# Designing an antibody Fv against a DUF2835 protein

The starting design was an antibody Fv directed at a DUF2835 domain-containing protein from Thiohalophilus sp. All structures here were modeled, so every effect on binding is a prediction, not a measurement. Residues are numbered sequentially along each chain, not by an antibody scheme.

Target: MQQITFSLDLSGGQCEKYYAGRVRYVQVQSDDGRQVRFPARALLPYIGHDGVYGRFVLQLDAGNRLIALERLC

Starting Fv: VH: EVQLVESGGGLVQPGGSLRLSCAASGFTISSNPMHWVRQAPGKGLEWVASIDPYKGDTSYADSVKGRFTISADTSKNTAYLQMNSLRAEDTAVYYCARAGSIGFDYWGQGTLVTVSS VL: DIQMTQSPSSLSASVGDRVTITCRASQSGFSIFAWYQQKPGKAPKLLIYSDDELQSGVPSRFSGSRSGTDFTLTISSLQPEDFATYYCQQLGPFSVTFGQGTKVEIK

The light chain covered a helical face of the target. Light F30 lay among target Y18, Y19, A40, R41, L44 and I47, with light I32, L91 and P93 also against L44. Light D51 formed a salt bridge with target R41.

The heavy chain held the neighboring strand and loops. Target R71 made a salt bridge with heavy D52 and hydrogen bonds with the backbone of heavy S30 and S31. Heavy D57 hydrogen-bonded to target H49, and heavy S101 to the backbone of target L69.

Each trial was compared with the best design so far, the incumbent.

## Trial 1

Heavy S31→Y with light F30→W: probably a much worse binder. The variant could not be placed reliably on the target. Both edits enlarged residues already in contact, heavy S31 at target R71 and light F30 beside target Y18, Y19 and L44. Crowding at either site was a plausible cause.

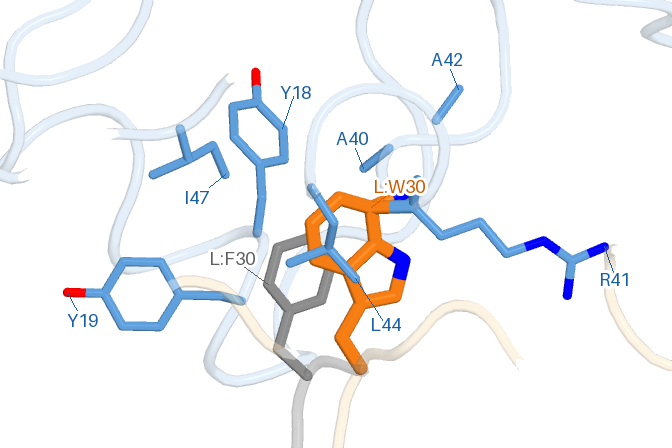
Light F30→W near target Y18, Y19, R41 and L44, with the old side chain gray, the new one orange and target residues blue. Throughout, dashed lines are the polar contacts of just the one model drawn; the description keeps to bonds found in a majority of the models.

## Trial 2

The heavy S101→L, light F94→E variant showed sharply reduced predicted binding. No dependable pose emerged. Leucine removed the CDR-H3 hydroxyl that had bonded to the backbone of target L69, while glutamate put a charge where a ring had rested against target G48 and H49. Either could have been costly.

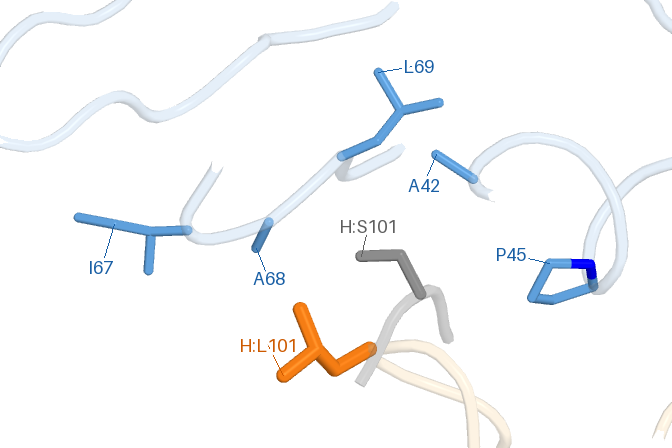
Heavy S101→L near target I67, A68 and L69, with the variant laid onto the earlier design's pose.

## Trial 3

With heavy K55→N and light I32→L, the modeled grip on the target was tighter than before. Light L32 kept the contacts with target R41 and L44 and added P45, suggesting that leucine's shape suited this helix. Heavy N55 gave up the lysine's contact with target Y53, which was apparently dispensable. Their separate effects were unknown, and both edits entered the incumbent.

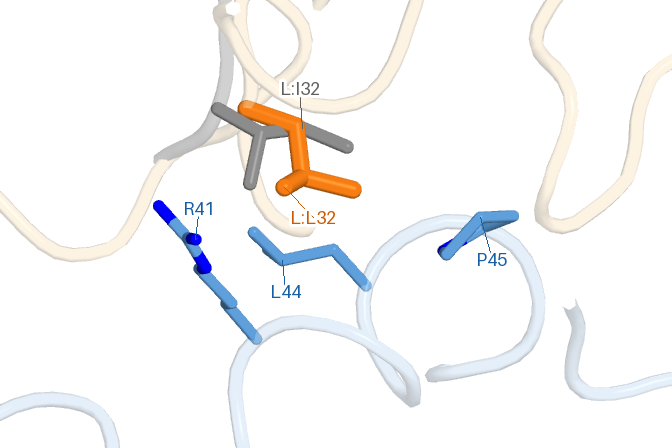
Light I32→L beside target R41, L44 and P45.

## Trial 4

Our model estimated that heavy N32→Q with heavy G100→F greatly diminished binding. The variant's position was uncertain. Heavy N32 had only grazed target R71, and heavy G100 target P45 and Y46. Slight contact need not mean spare room, and replacing glycine can also restrict a loop's shape.

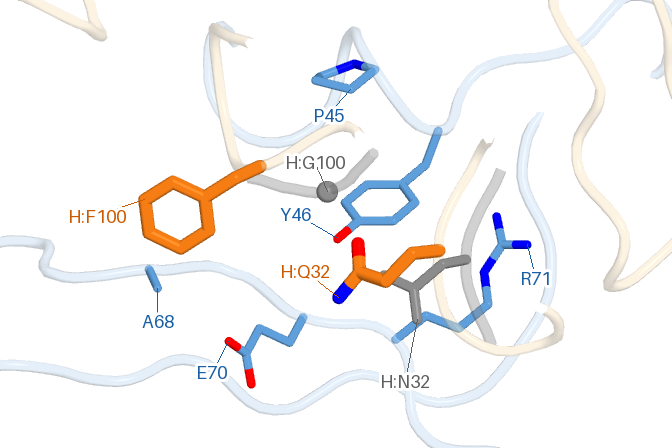
Heavy G100→F and N32→Q near target P45, Y46 and R71.

## Trial 5

In the modeled complex, the heavy D52→L, heavy Y54→R variant bound far less favorably than the incumbent. Leucine lost the CDR-H2 salt bridge to target R71 and only brushed target P45 through G48. Arginine lost the tyrosine's contacts with target Y53 and G54 and brought a positive charge close to R71, probably trading attraction for repulsion. Heavy S30 also lost its bond to R71, and light-chain contacts with target R41 and I47 thinned.

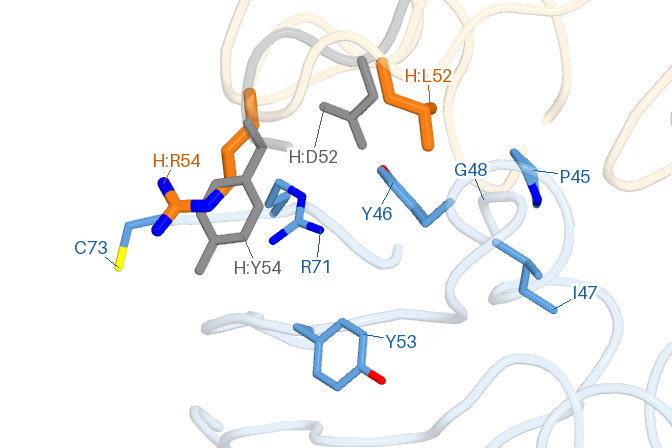
Heavy Y54→R and D52→L near target Y46, Y53, R71 and C73.

## Trial 6

With heavy D52→T and light S50→A, binding was likely to be much poorer. The model settled on no clear pose. Light S50 had made no consistent target contact, so suspicion fell on heavy 52, where neutral threonine could not replace the salt bridge to target R71.

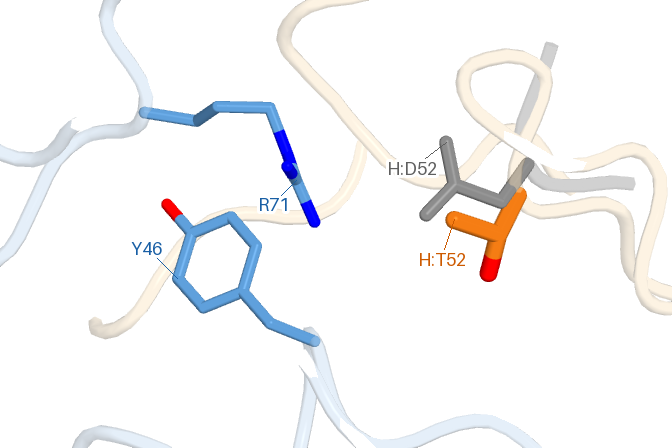
Heavy D52→T near target Y46 and R71.

## Trial 7

Heavy S30→L with light L32→Q: probably a neutral change. Heavy L30 still bonded to target R71 through its backbone, which needs no particular side chain. Light Q32 stayed against target R41 and L44 and lost P45, but gained a hydrogen bond to the R41 backbone, perhaps an even trade. Neither edit was kept.

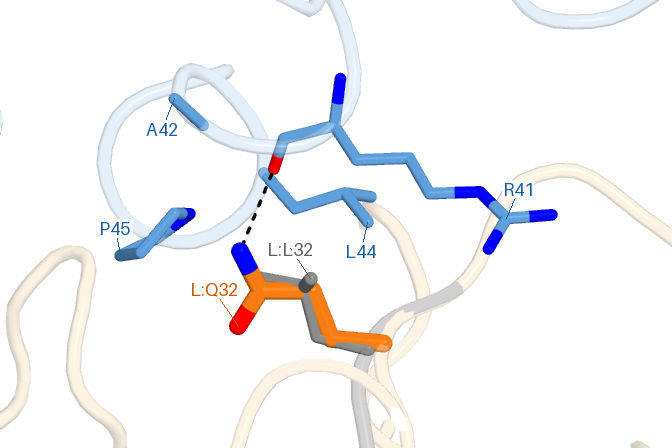
Light L32→Q beside target R41, A42, L44 and P45.

## Trial 8

The heavy D57→Y, light F30→A variant showed a large drop in predicted binding. Its placement was unreliable. Tyrosine displaced the aspartate that had bonded to the side chain and backbone of target H49, and alanine removed the ring lying among target Y18, Y19 and L44. Either loss might have sufficed.

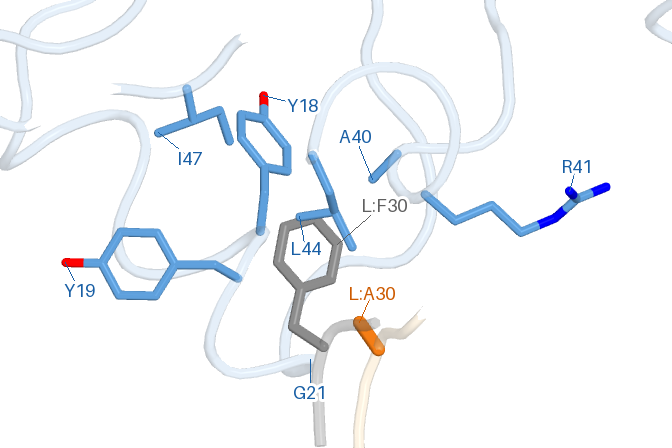
Light F30→A among target Y18, Y19, R41, L44 and I47.

## Trial 9

With heavy S101→G and light Y49→Q, the predicted grip was much looser than before. No convincing complex formed in the model. Like leucine in trial 2, glycine lacked a hydroxyl for the target L69 backbone, so that bond may have mattered more than size. Light Y49, a framework residue, had only skimmed target I67, but could also have supported nearby loops.

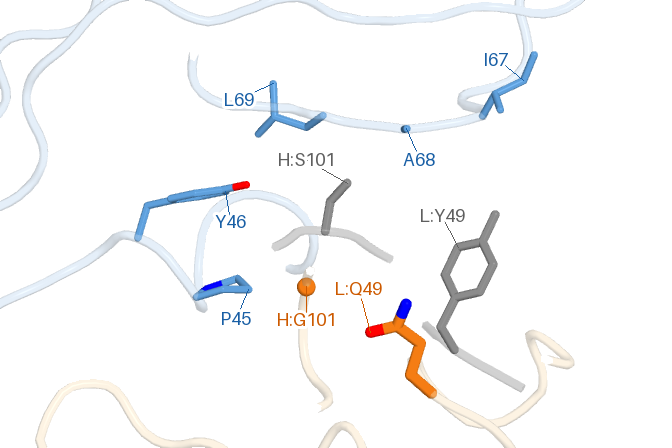
Heavy S101→G and light Y49→Q near target I67, A68 and L69.

## Trial 10

Our model estimated that heavy P33→M with light F30→K severely diminished binding. The pose was unresolved. Methionine replaced a rigid proline resting against target Y46, and lysine brought positive charge into a largely hydrophobic site bordered by target R41. Larger, smaller and charged replacements for light F30 had now fared badly, though always alongside another edit.

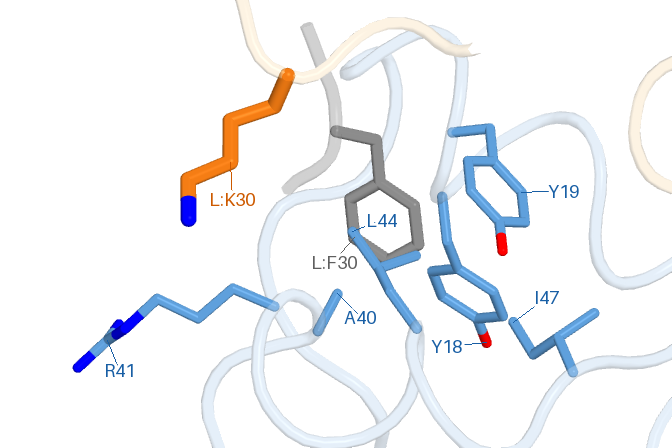
Light F30→K among target Y18, Y19, R41, L44 and I47.

## Trial 11

In the modeled complex, the heavy S30→L, light L91→M variant bound more favorably than the incumbent. Heavy L30 kept the backbone bond to target R71, light M91 remained against target L44 and P45, and heavy Y54 lost touch with target Y53. These contacts did not explain the gain, though flexible methionine may have fitted the helix more closely. Both edits were carried forward.

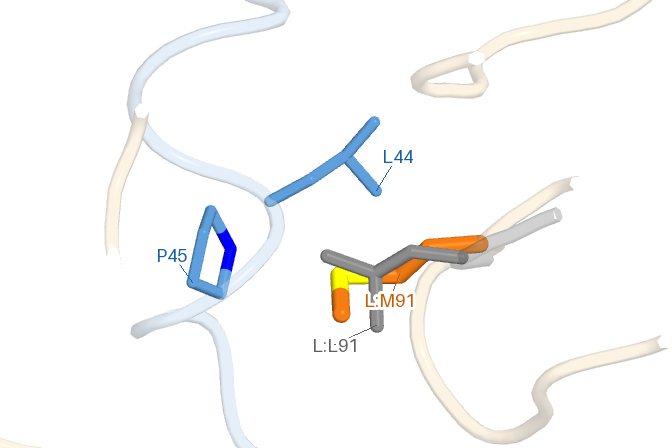
Light L91→M against target L44 and P45.

## Trial 12

With heavy L30→F and light F94→Y, binding was likely to be far poorer. Heavy F30 met target C73 and lost its backbone bond to R71, although heavy S31 gained one. Light Y94 stayed against target G48 and H49 and added a hydrogen bond to Y19, while heavy Y54 regained target Y53. The contacts gave no clear reason for so large a loss.

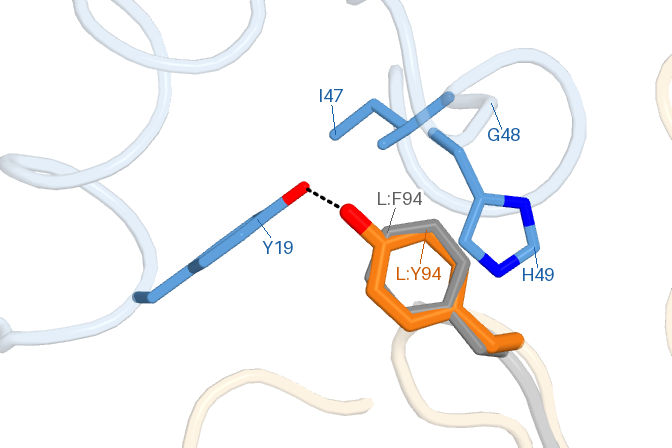
Light F94→Y near target Y19, I47, G48 and H49.

## Trial 13

Light L32→V with light M91→E: probably a much worse binder. Light V32 reached only target R41, and light E91 only P45. Both lost target L44, as did light P93, while light F30 slipped away from target Y18 and I47. A shorter side chain and a new charge apparently disrupted the hydrophobic cluster around L44.

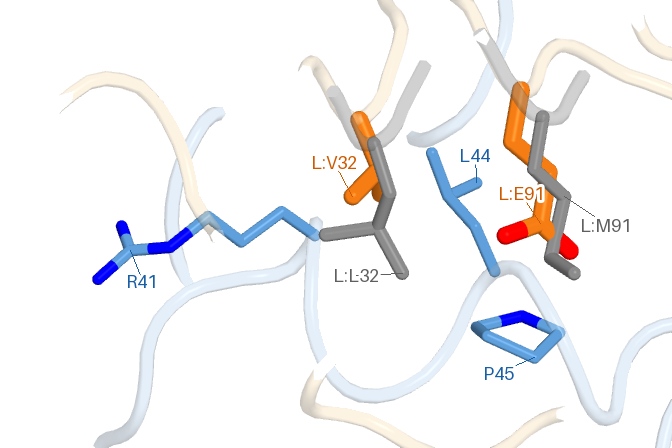
Light L32→V and M91→E beside target R41, L44 and P45.

## Trial 14

The heavy L30→K, light G92→E variant showed essentially unchanged predicted binding. Heavy K30 retained the backbone bond to target R71, and heavy S31 gained one. Light E92, like the glycine, only brushed target L44. The new charges probably remained exposed to solvent. The incumbent stayed.

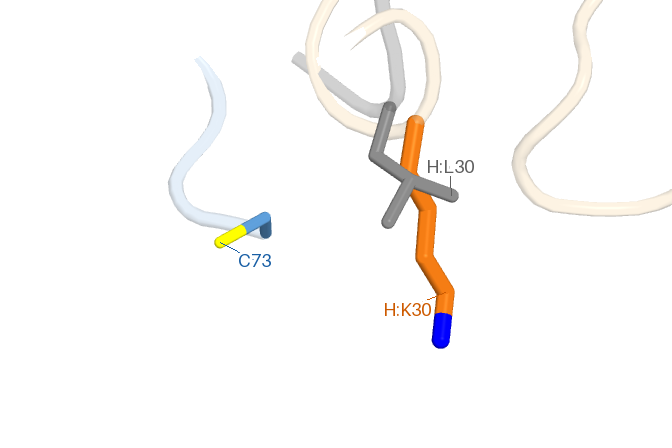
Heavy L30→K near target C73.

## Trial 15

With heavy T28→S and light M91→Y, the modeled grip was looser than before. Without threonine's methyl group, heavy 28 kept only faint contact with target C73. Light Y91 touched target P45 but lost L44, as glutamate had, suggesting that this site preferred a flexible, nonpolar side chain.

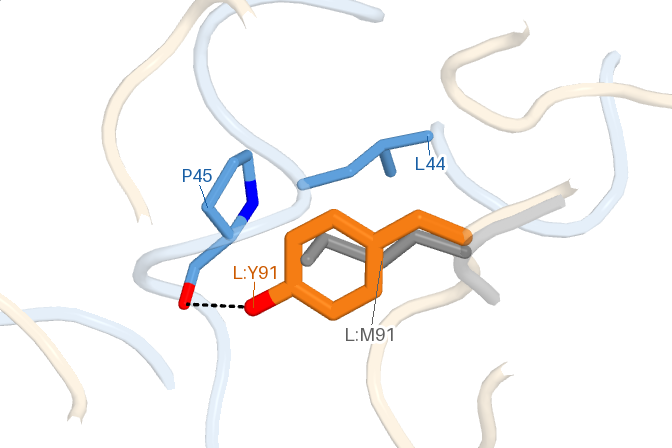
Light M91→Y beside target L44 and P45.

## Trial 16

Our model estimated that heavy L30→V with heavy S31→I diminished binding. Both CDR-H1 positions lost their hydrogen bonds with target R71, which valine only grazed and isoleucine lay against. Heavy T28 also lost target C73, although heavy Y54 regained target Y53. Adjacent β-branched residues may have shifted the loop.

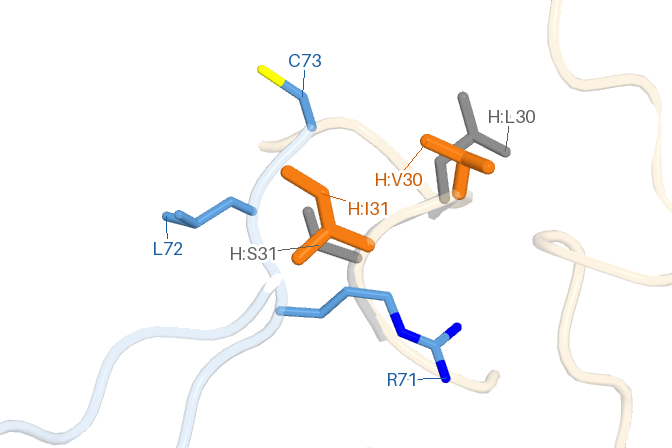
Heavy S31→I and L30→V near target R71, L72 and C73.

## Trial 17

In the modeled complex, the heavy I102→R, light E53→I variant bound more favorably than the incumbent. Heavy I102 had scarcely reached target I67, whereas arginine lay along target A68, hydrogen-bonded to Q59 and formed a salt bridge with E70. Light I53 gave up a salt bridge to target R65 and only skimmed L66.

Elsewhere, light Y49 gained a bond to the target I67 backbone, heavy S101 met target A68 and heavy Y54 regained target Y53, while heavy S31 lost its bond to target R71. The arginine was the likelier source of the gain, but was not tested alone. Both edits were kept.

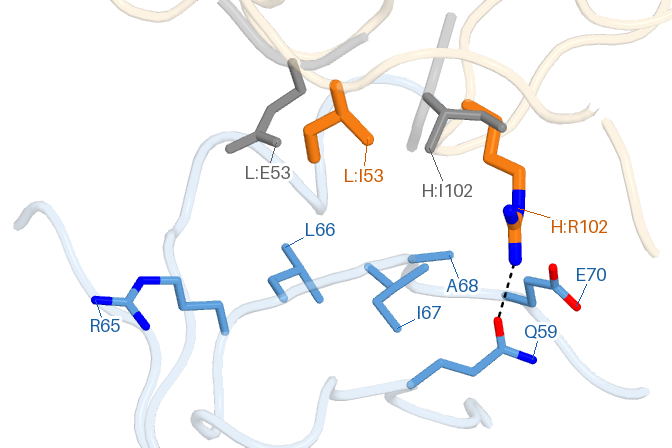
Heavy I102→R and light E53→I near target Q59, R65, A68 and E70.

## The final design

The trial 17 variant was the best overall, with a confidently modeled interface and far better predicted binding than the start. It carried heavy S30→L, K55→N and I102→R, and light I32→L, E53→I and L91→M.

Final Fv: VH: EVQLVESGGGLVQPGGSLRLSCAASGFTILSNPMHWVRQAPGKGLEWVASIDPYNGDTSYADSVKGRFTISADTSKNTAYLQMNSLRAEDTAVYYCARAGSRGFDYWGQGTLVTVSS VL: DIQMTQSPSSLSASVGDRVTITCRASQSGFSLFAWYQQKPGKAPKLLIYSDDILQSGVPSRFSGSRSGTDFTLTISSLQPEDFATYYCQQMGPFSVTFGQGTKVEIK

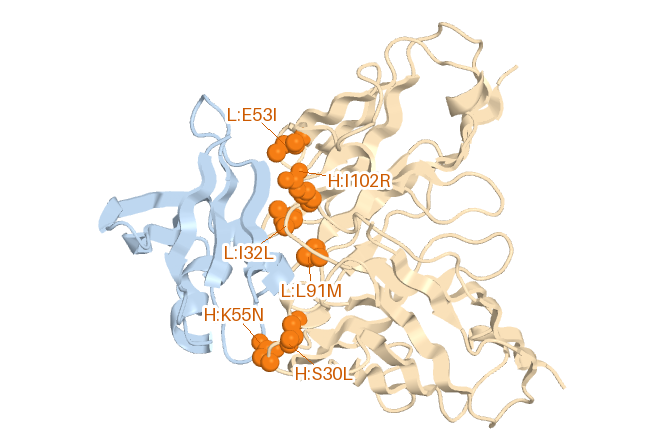
The final complex, with the target pale blue, the binder pale orange and side chains that differ from the start as orange spheres.

## What the predictions favor

Because edits came in pairs, these preferences are inferences. On the target's helical face, the predictions favored hydrophobic cover around L44 and P45: phenylalanine at light 30, leucine at light 32 and methionine at light 91. Glutamine appeared tolerable at light 32.

Along the strand and loops, they favored matched polar partners: aspartate at heavy 52 for target R71, aspartate at heavy 57 for target H49, serine at heavy 101 for the target L69 backbone, and long, positive arginine at heavy 102 for target Q59 and E70. Heavy P33, heavy Y54 and light F94 were best left alone. Heavy 30 accepted serine, leucine or lysine, each preserving its backbone bond to target R71.

The predictions argued against replacing light F30, putting glutamate or tyrosine at light 91, adding bulk at heavy 31 or 100, and losing the negative charge at heavy 52 or placing a positive one at heavy 54.